The target is the molybdopterin converting factor of an unclassified Flavihumibacter, possibly a single domain of it.

Target sequence: MNSEINIMVFGQLAELTGSTSVRVNLPEDTESLKKLLLQQFPVLVNYNFIIAVDKRTITENSNLYEGATIAILPPFSGG

Starting nanobody, numbered sequentially along the chain: QVQLVETGGGLVQAGGSLRLSCAASGNTSSIDGMGWYRQAPGKQRELVAAIYGGDYEIYADSVQGRFTISRDNAKNAVYLQMNSLTPEDTAVYFCNAMARSPRIPYGYDHYWGQGTQVTVSS

In silico complex, binder last:
Amino acid sequence: MNSEINIMVFGQLAELTGSTSVRVNLPEDTESLKKLLLQQFPVLVNYNFIIAVDKRTITENSNLYEGATIAILPPFSGG
Amino acid sequence: QVQLVETGGGLVQAGGSLRLSCAASGNTSSIDGMGWYRQAPGKQRELVAAIYGGDYEIYADSVQGRFTISRDNAKNAVYLQMNSLTPEDTAVYFCNAMARSPRIPYGYDHYWGQGTQVTVSS
């Protein structure tokens, strides 16, 4: 059974996705999540965004689990 | 144009606490996020905490559980409560505002304060 997760979308990224909330099937990790988002919203390839999991910045590919809180955010400055 | 003014830095012993404040003025209606960054000597500036949409907080791993970012509802002011400080937290702390850019489609301009020094002694 495929679990769906909700992705919070902040800032002007919500105009690109058309919503402040996006649902996808739960992927294995954050790199897989990035690929699903680009597949569902191809326009995102032209913009940088970052993924936060459980209100934490991530610096490396991170496993995802059912119940994680996930957001995509406009990128930080300098990094 | 957005102007940012930081206050609250200083010298504190390890285990202590400080509270930083940042007030934004100017074209504040364009701000989608605010945050705190820090830069230690010889290191690159790094994100410490940010708040998006008025109430979504994110933190760097190194400060999670010790620092709390918050925003005033009257607003365009953000605060950083720093508890359980260690010498590794010594840095210049900068307030940042992320404002919608009139020049860059779906893009942001970043505005910075001048920074406030935090020094944690052992």

All structures and outcomes here come from computed predictions, with no measurement of affinity behind them.

The first step puts aspartate in place of Tyr52, arginine in place of Asn96 and tyrosine in place of Met98 in the binder. Tyr52, in CDR2, lies against target Phe10, Leu73, Pro74 and Phe76 and hydrogen-bonds to the Pro74 backbone. In CDR3, Asn96 grazes target Ser77 and Met98 rests on Pro74. The modelled interface deteriorates sharply, and the starting design remains the incumbent. No reliable pose emerges. Burying a carboxylate among nonpolar residues is a plausible cause, though the edits cannot be separated.

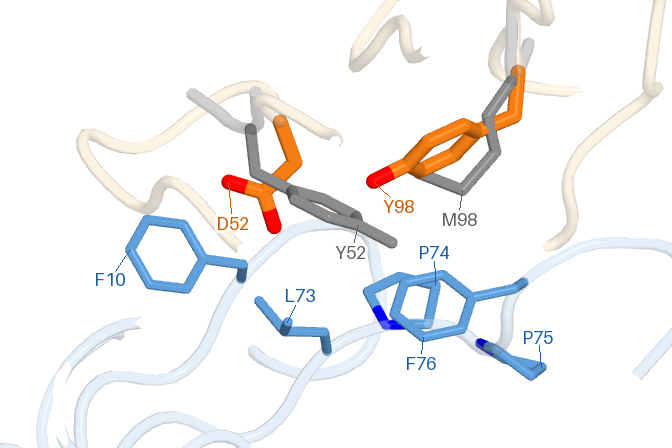
Aspartate in place of Tyr52 and tyrosine in place of Met98, overlaid on the earlier pose near target Phe10, Pro74 and Phe76, with old side chains gray, new ones orange and target residues blue. Dashes in these pictures mark polar contacts in a single prediction; a bond that most other predictions lack is treated as absent in the text.

Next come threonine in place of Ile58, aspartate in place of Tyr108 and arginine in place of His110. Ile58, in CDR2, contacts target Lys55, Leu73 and Phe76. In CDR3, Tyr108 touches target Gln12 and Pro74 and hydrogen-bonds to the Gln12 backbone, while His110 meets Ser77. The combination is predicted to destabilize the complex and is dropped. Thr58 bonds to the target backbone at Lys55 and Thr57, and Arg110 at Pro75, but Asp108 hardly reaches its partners. The new bonds may not repay the lost aromatic contact.

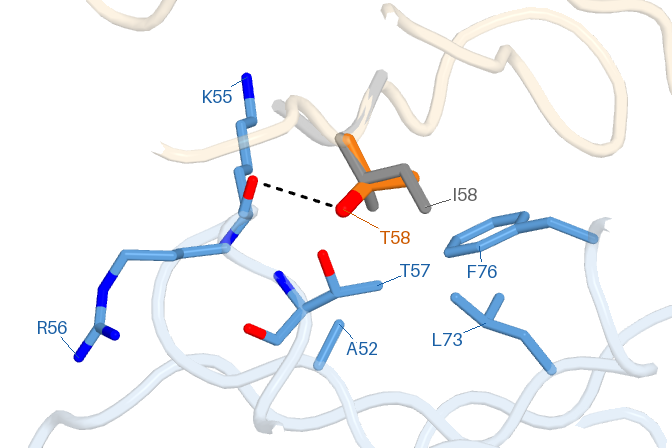
Threonine in place of Ile58, near target Lys55, Thr57, Leu73 and Phe76.

Arginine in place of Glu57 and serine in place of Pro105 alter two marginal CDR residues, which only brush target Lys55 and Tyr47, respectively. The modelled interface deteriorates, so neither is kept. Arg57 stays marginal, Ser105 makes no lasting contact, and binder Tyr59 loses its backbone hydrogen bond to Lys55. A positive charge near that lysine, or a loop loosened by losing proline, could be responsible.

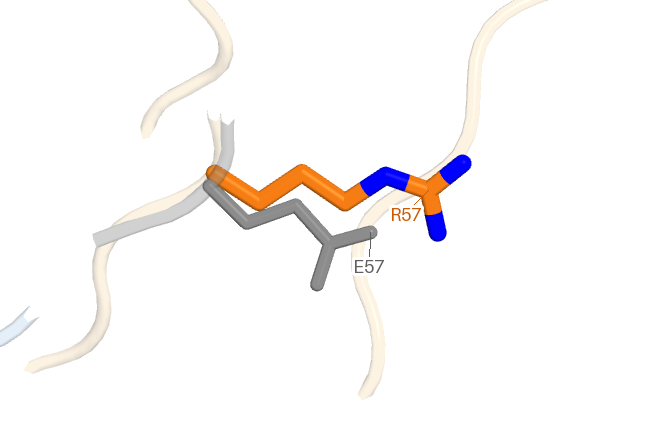
Arginine in place of Glu57, with no target residue near enough to draw.

The following step works within CDR3: tyrosine in place of Arg100, phenylalanine in place of Tyr106 and glycine in place of Tyr108. All three old residues touch target Gln12, and Tyr106 also covers Glu15, Leu16 and Tyr47. A large destabilization is predicted, and the incumbent stands. The model finds no dependable pose, perhaps because so many contacts around the Gln12 helix are disturbed together.

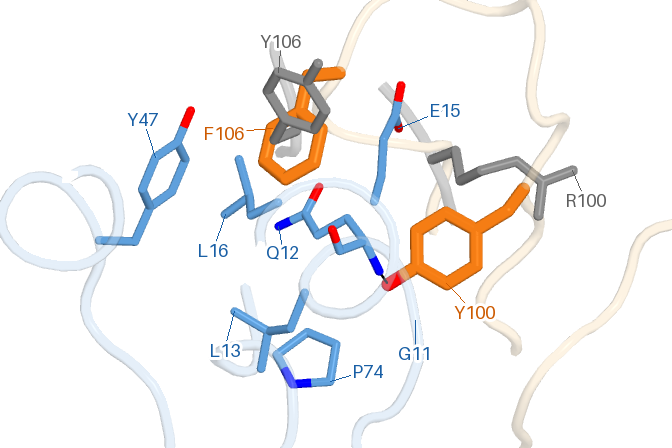
Phenylalanine in place of Tyr106 and tyrosine in place of Arg100, near target Gln12, Glu15, Leu16 and Tyr47.

Phenylalanine in place of Tyr108 removes only the hydroxyl from the ring that meets target Gln12 and Pro74. The modelled interface deteriorates severely, and the tyrosine stays. With no trustworthy pose to inspect, the likeliest explanation is the lost hydrogen bond to the Gln12 backbone. That bond cannot be the whole story, since the earlier aspartate variant lacks it and still docks.

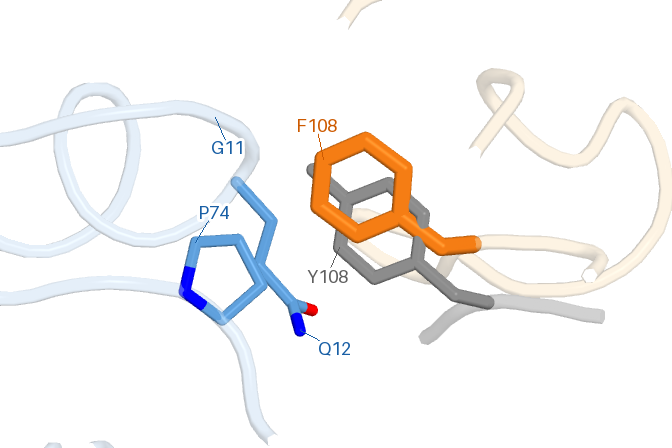
Phenylalanine in place of Tyr108, beside target Gly11, Gln12 and Pro74.

Another step combines tyrosine in place of Ile58, asparagine in place of Tyr59 and phenylalanine in place of Met98. Ile58 sits against target Lys55, Leu73 and Phe76, Tyr59 pairs its backbone with that of Lys55, and Met98 touches Pro74. These edits are predicted to destabilize the complex greatly and are discarded. No convincing pose results; the rings at 58 and 98 may crowd the interface.

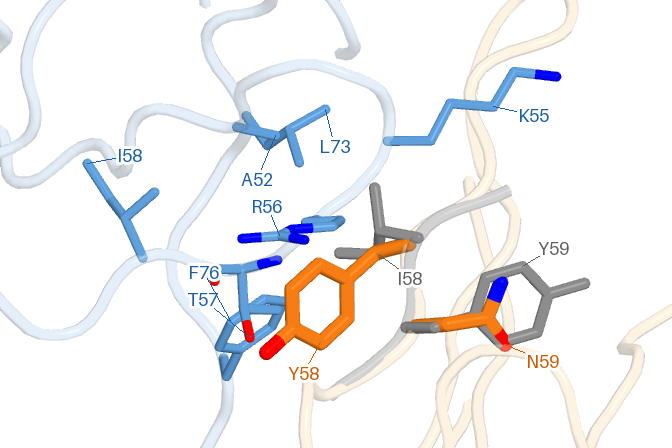
Tyrosine in place of Ile58 and asparagine in place of Tyr59, overlaid on the earlier pose near target Lys55, Arg56 and Thr57.

Histidine in place of Tyr106 and aspartate in place of Tyr108 change both aromatic residues facing target Gln12, the first of which extends to Glu15, Leu16 and Tyr47. The modelled interface deteriorates, leaving the incumbent unchanged. His106 hydrogen-bonds to Glu15 and still touches Leu16, but loses Gln12 and Tyr47, while Asp108 makes scant contact. Binder Arg100 gains a salt bridge to Glu15, which apparently cannot compensate for the reduced packing.

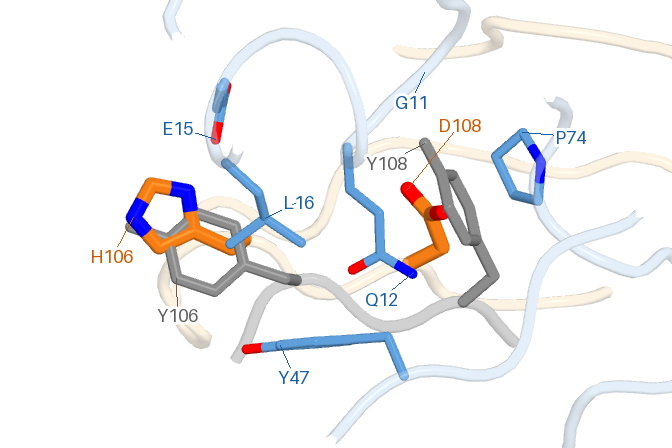
Histidine in place of Tyr106 and aspartate in place of Tyr108, near target Gln12, Glu15, Leu16 and Pro74.

The next edits are leucine in place of Asp32 and leucine in place of Tyr56. Asp32, in CDR1, touches target Gly11, while Tyr56, in CDR2, spans Met8, Phe10, Lys55, Ala71 and Leu73. The pair is predicted to destabilize the complex severely and is set aside. The pose becomes uncertain. Leucine may be too small to cover the tyrosine's broad patch, although the edit at 32 could contribute.

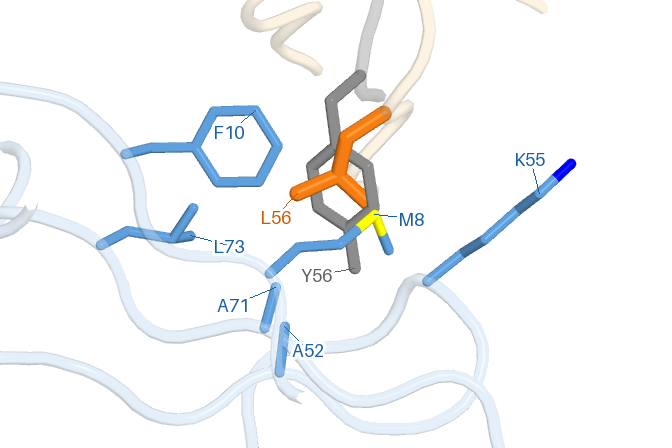
Leucine in place of Tyr56, near target Met8, Phe10, Lys55, Ala71 and Leu73.

Alanine in place of Gly33 comes with alanine in place of Ile58. The CDR1 glycine has no consistent target contact, whereas the isoleucine presses on target Lys55, Leu73 and Phe76. The modelled interface improves, and this design becomes the incumbent. Neither alanine makes much contact, but in the binder's framework Asp61 now lies against target Arg56 and Gln64 hydrogen-bonds to the Asp54 backbone. Less bulk at 58 may let this edge settle, or Ala33 may stiffen its loop.

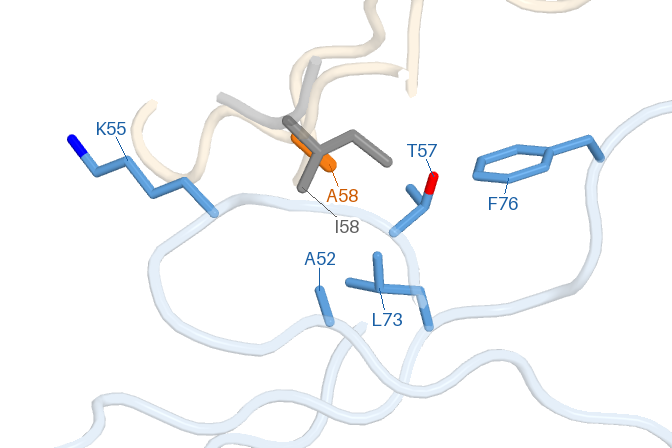
Alanine in place of Ile58, near target Lys55, Thr57, Leu73 and Phe76.

Tryptophan in place of Asp32 and arginine in place of Tyr106 follow. Asp32 now only skims target Gly11 and Gln12, while Tyr106 lies across Gln12, Glu15, Leu16 and Tyr47. The edits are predicted to destabilize the complex and are not retained. Trp32 reaches Phe10, Gly11 and Pro74, but binder Tyr52 loses Phe10, and Arg106 touches only Glu15. The indole may displace an existing contact while the arginine leaves nonpolar surface uncovered.

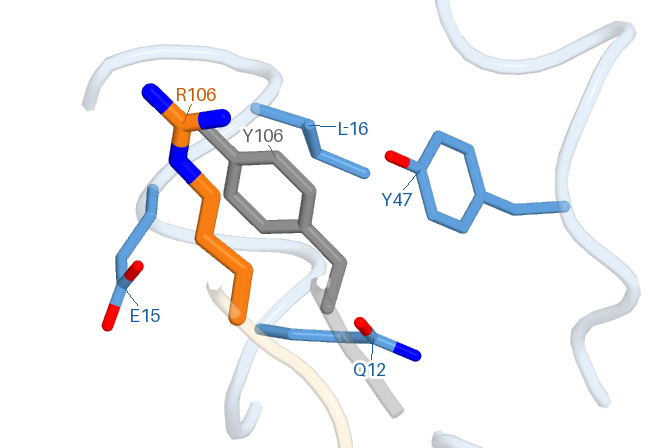
Arginine in place of Tyr106, near target Gln12, Glu15, Leu16 and Tyr47.

Aspartate in place of Glu57 shortens an acidic side chain that only just reaches target Lys55. The modelled interface is essentially unchanged, and the incumbent keeps its place. Asp57 does form a salt bridge with Lys55, but such ion pairs often gain little beyond the cost of shedding water.

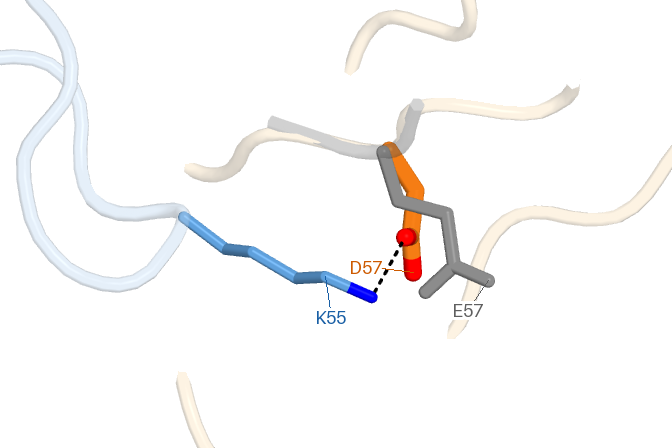
Aspartate in place of Glu57, beside target Lys55.

Aspartate in place of Glu57 then returns with leucine in place of Met98 and tyrosine in place of His110. Glu57 grazes target Lys55, Met98 rests on Pro74, and His110 touches Phe76 and Ser77. Together the edits are predicted to stabilize the complex, and all three are carried forward. Asp57 bridges to Lys55, Leu98 covers both Pro74 and Phe76, and Tyr110 extends to Gly78, bonding to its backbone. Because Asp57 alone is neutral, the gain probably comes from one or both CDR3 edits fitting the target's C-terminal tail better.

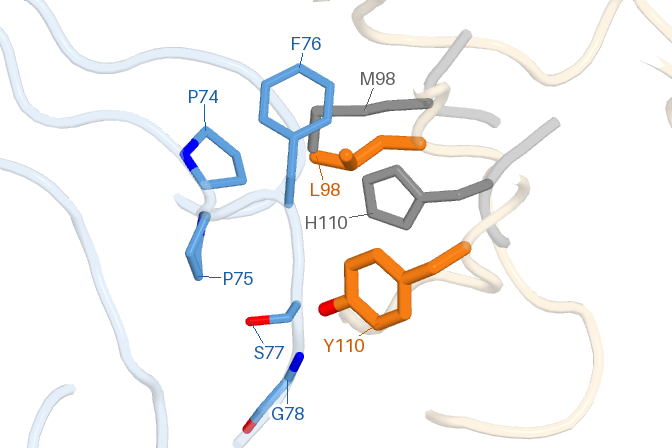
Tyrosine in place of His110 and leucine in place of Met98, along target Pro74 to Gly78.

Glutamate in place of Asn96 lengthens and charges a CDR3 side chain that now touches target Phe76. The modelled interface improves, giving a new incumbent. Glu96 keeps that contact and hydrogen-bonds to the side chain of Ser77 and the backbone of Ser77 and Gly78. The longer reach probably lets its carboxylate accept bonds from the tail's hydroxyl and amide groups.

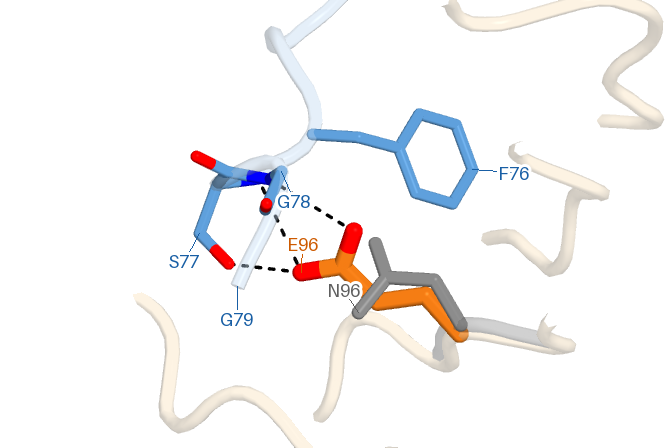
Glutamate in place of Asn96, beside target Phe76 to Gly79.

Asparagine in place of Glu96 is then joined by alanine in place of Pro102 and glycine in place of Tyr106. Glu96 holds the target's tail, Pro102 has no regular contact, and Tyr106 covers target Glu15, Leu16 and Tyr47. Destabilization is predicted, and the incumbent is retained. Asn96 touches only Phe76, and Gly106 scarcely meets the helix. The lost tail bonds probably matter, as the preceding step suggests, and the missing ring may add to the cost.

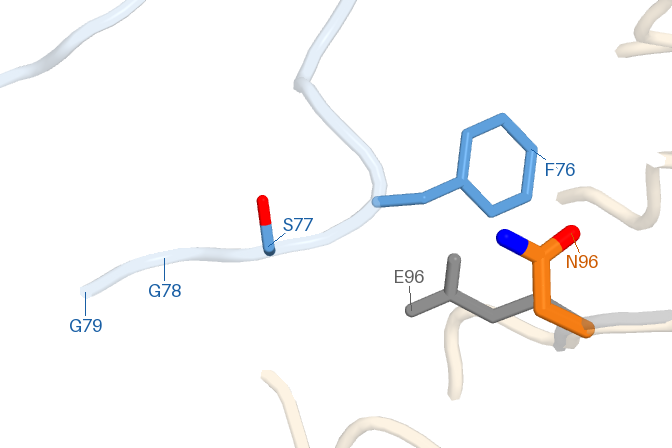
Asparagine in place of Glu96, beside target Phe76 to Gly79.

Leucine in place of Tyr110 exchanges a ring that now rests on target Ser77 for a branched side chain. The modelled interface deteriorates, so tyrosine is kept. Leu110 still touches Ser77, but binder Trp112 loses its hydrogen bond to Ser77 and its contact with Gly78. The tyrosine may therefore help align the tail with neighboring binder residues.

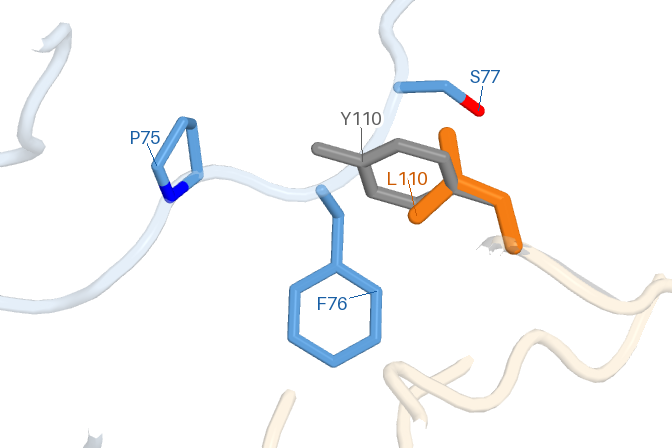
Leucine in place of Tyr110, near target Pro75, Phe76 and Ser77.

Tyrosine in place of Asp32 accompanies glutamate in place of Leu98. Asp32 lightly brushes target Gly11 and Gln12, and Leu98 sits on Pro74 and Phe76. This pair is predicted to destabilize the complex strongly and is abandoned. Tyr32 reaches Gly11 and Pro74, Glu98 keeps only Phe76, and binder Glu96 loses its bonds to Ser77. A second carboxylate on this nonpolar surface may repel Glu96, though the tyrosine could share the blame.

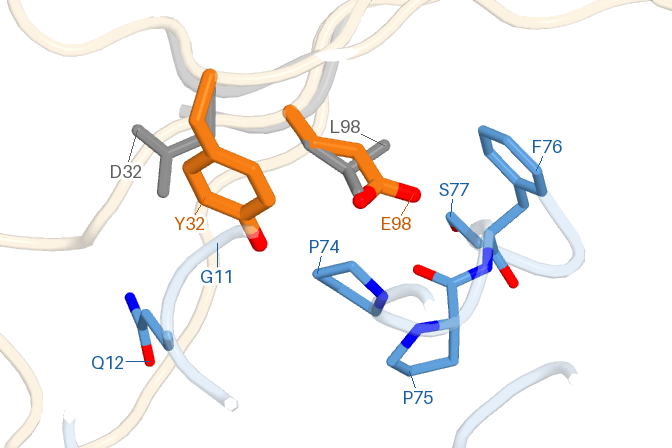
Glutamate in place of Leu98 and tyrosine in place of Asp32, near target Gly11, Pro74, Phe76 and Ser77.

Alanine in place of Gly107 adds a methyl group where the CDR3 backbone hydrogen-bonds to target Gln12. Little change in stability is predicted, and glycine remains. Ala107 only grazes Gln12, and binder Trp112 loses its bond to Ser77. The contacts do not explain why these losses are tolerated, and they caution against crediting that Trp112 bond alone for the result at 110.

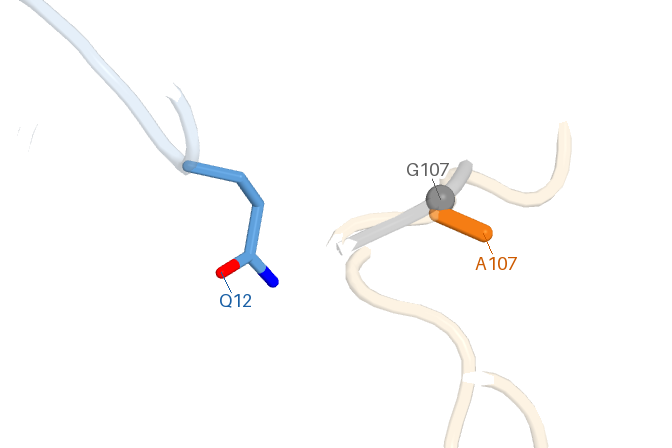
Alanine in place of Gly107, beside target Gln12.

Leucine in place of Ala33, arginine in place of Ala50 and glycine in place of Asp57 make up the next step. Both alanines now touch target Phe76, and Asp57 pairs with Lys55. The modelled interface deteriorates sharply, and the edits are rejected. Leu33 meets Pro74, Arg50 contacts Phe76 and bonds to the Pro74 and Pro75 backbone, and Gly57 gives up the salt bridge. Binder Tyr52 loses both Phe76 and its hydrogen bond to Pro74, suggesting that the larger side chains crowd it out.

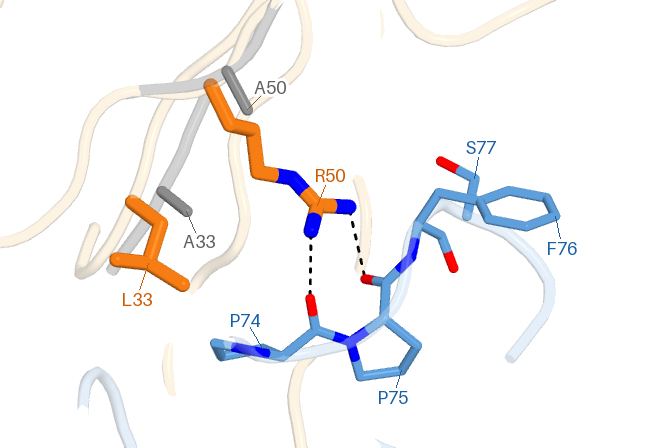
Arginine in place of Ala50 and leucine in place of Ala33, near target Pro74 to Ser77.

The best design overall carries Ala33, Asp57, Ala58, Glu96, Leu98 and Tyr110. Its interface is modelled with confidence and is greatly improved over the start.

Final sequence: QVQLVETGGGLVQAGGSLRLSCAASGNTSSIDAMGWYRQAPGKQRELVAAIYGGDYDAYADSVQGRFTISRDNAKNAVYLQMNSLTPEDTAVYFCEALARSPRIPYGYDYYWGQGTQVTVSS

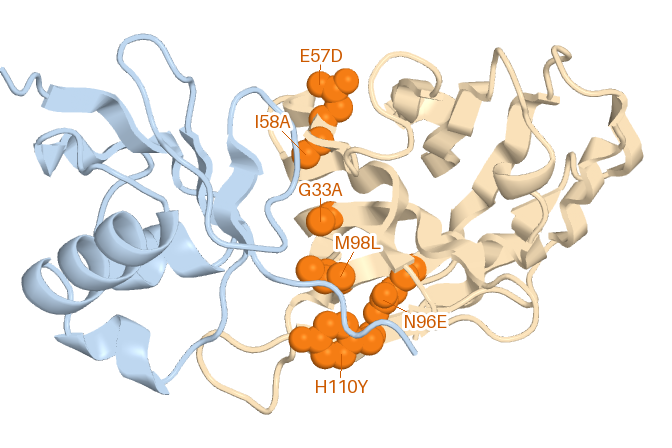
The whole final complex, with the target pale blue, the binder pale orange and side chains that differ from the start as orange spheres.

The predictions favor a binder that encloses target Phe76 and secures the tail beyond it. Small residues at binder positions 33 and 50 appear to leave room for that ring, with Tyr37, Leu47, Tyr52 and nonpolar Leu98 around it. Glutamate at 96, which bonds to target Ser77 and Gly78, and tyrosine at 110 each have support from a single edit.

So does binder Tyr108, with its hydroxyl, at target Gln12. Evidence from combined edits also favors broad aromatic side chains elsewhere: Tyr52 on target Phe10 and Pro74, Tyr56 over the strands bearing Met8 and Leu73, and Tyr106 on Glu15, Leu16 and Tyr47. Along target Lys55 to Thr57, the preferred arrangement has a small residue at binder position 58, backbone pairing through 59 and acidic residues at 57 and 61, although the salt bridge from 57 brings no predicted gain alone.

The modelled results argue against charge at binder positions 52 and 98, bulk at 32, 33 and 50, and trading well-seated tyrosines for new polar contacts.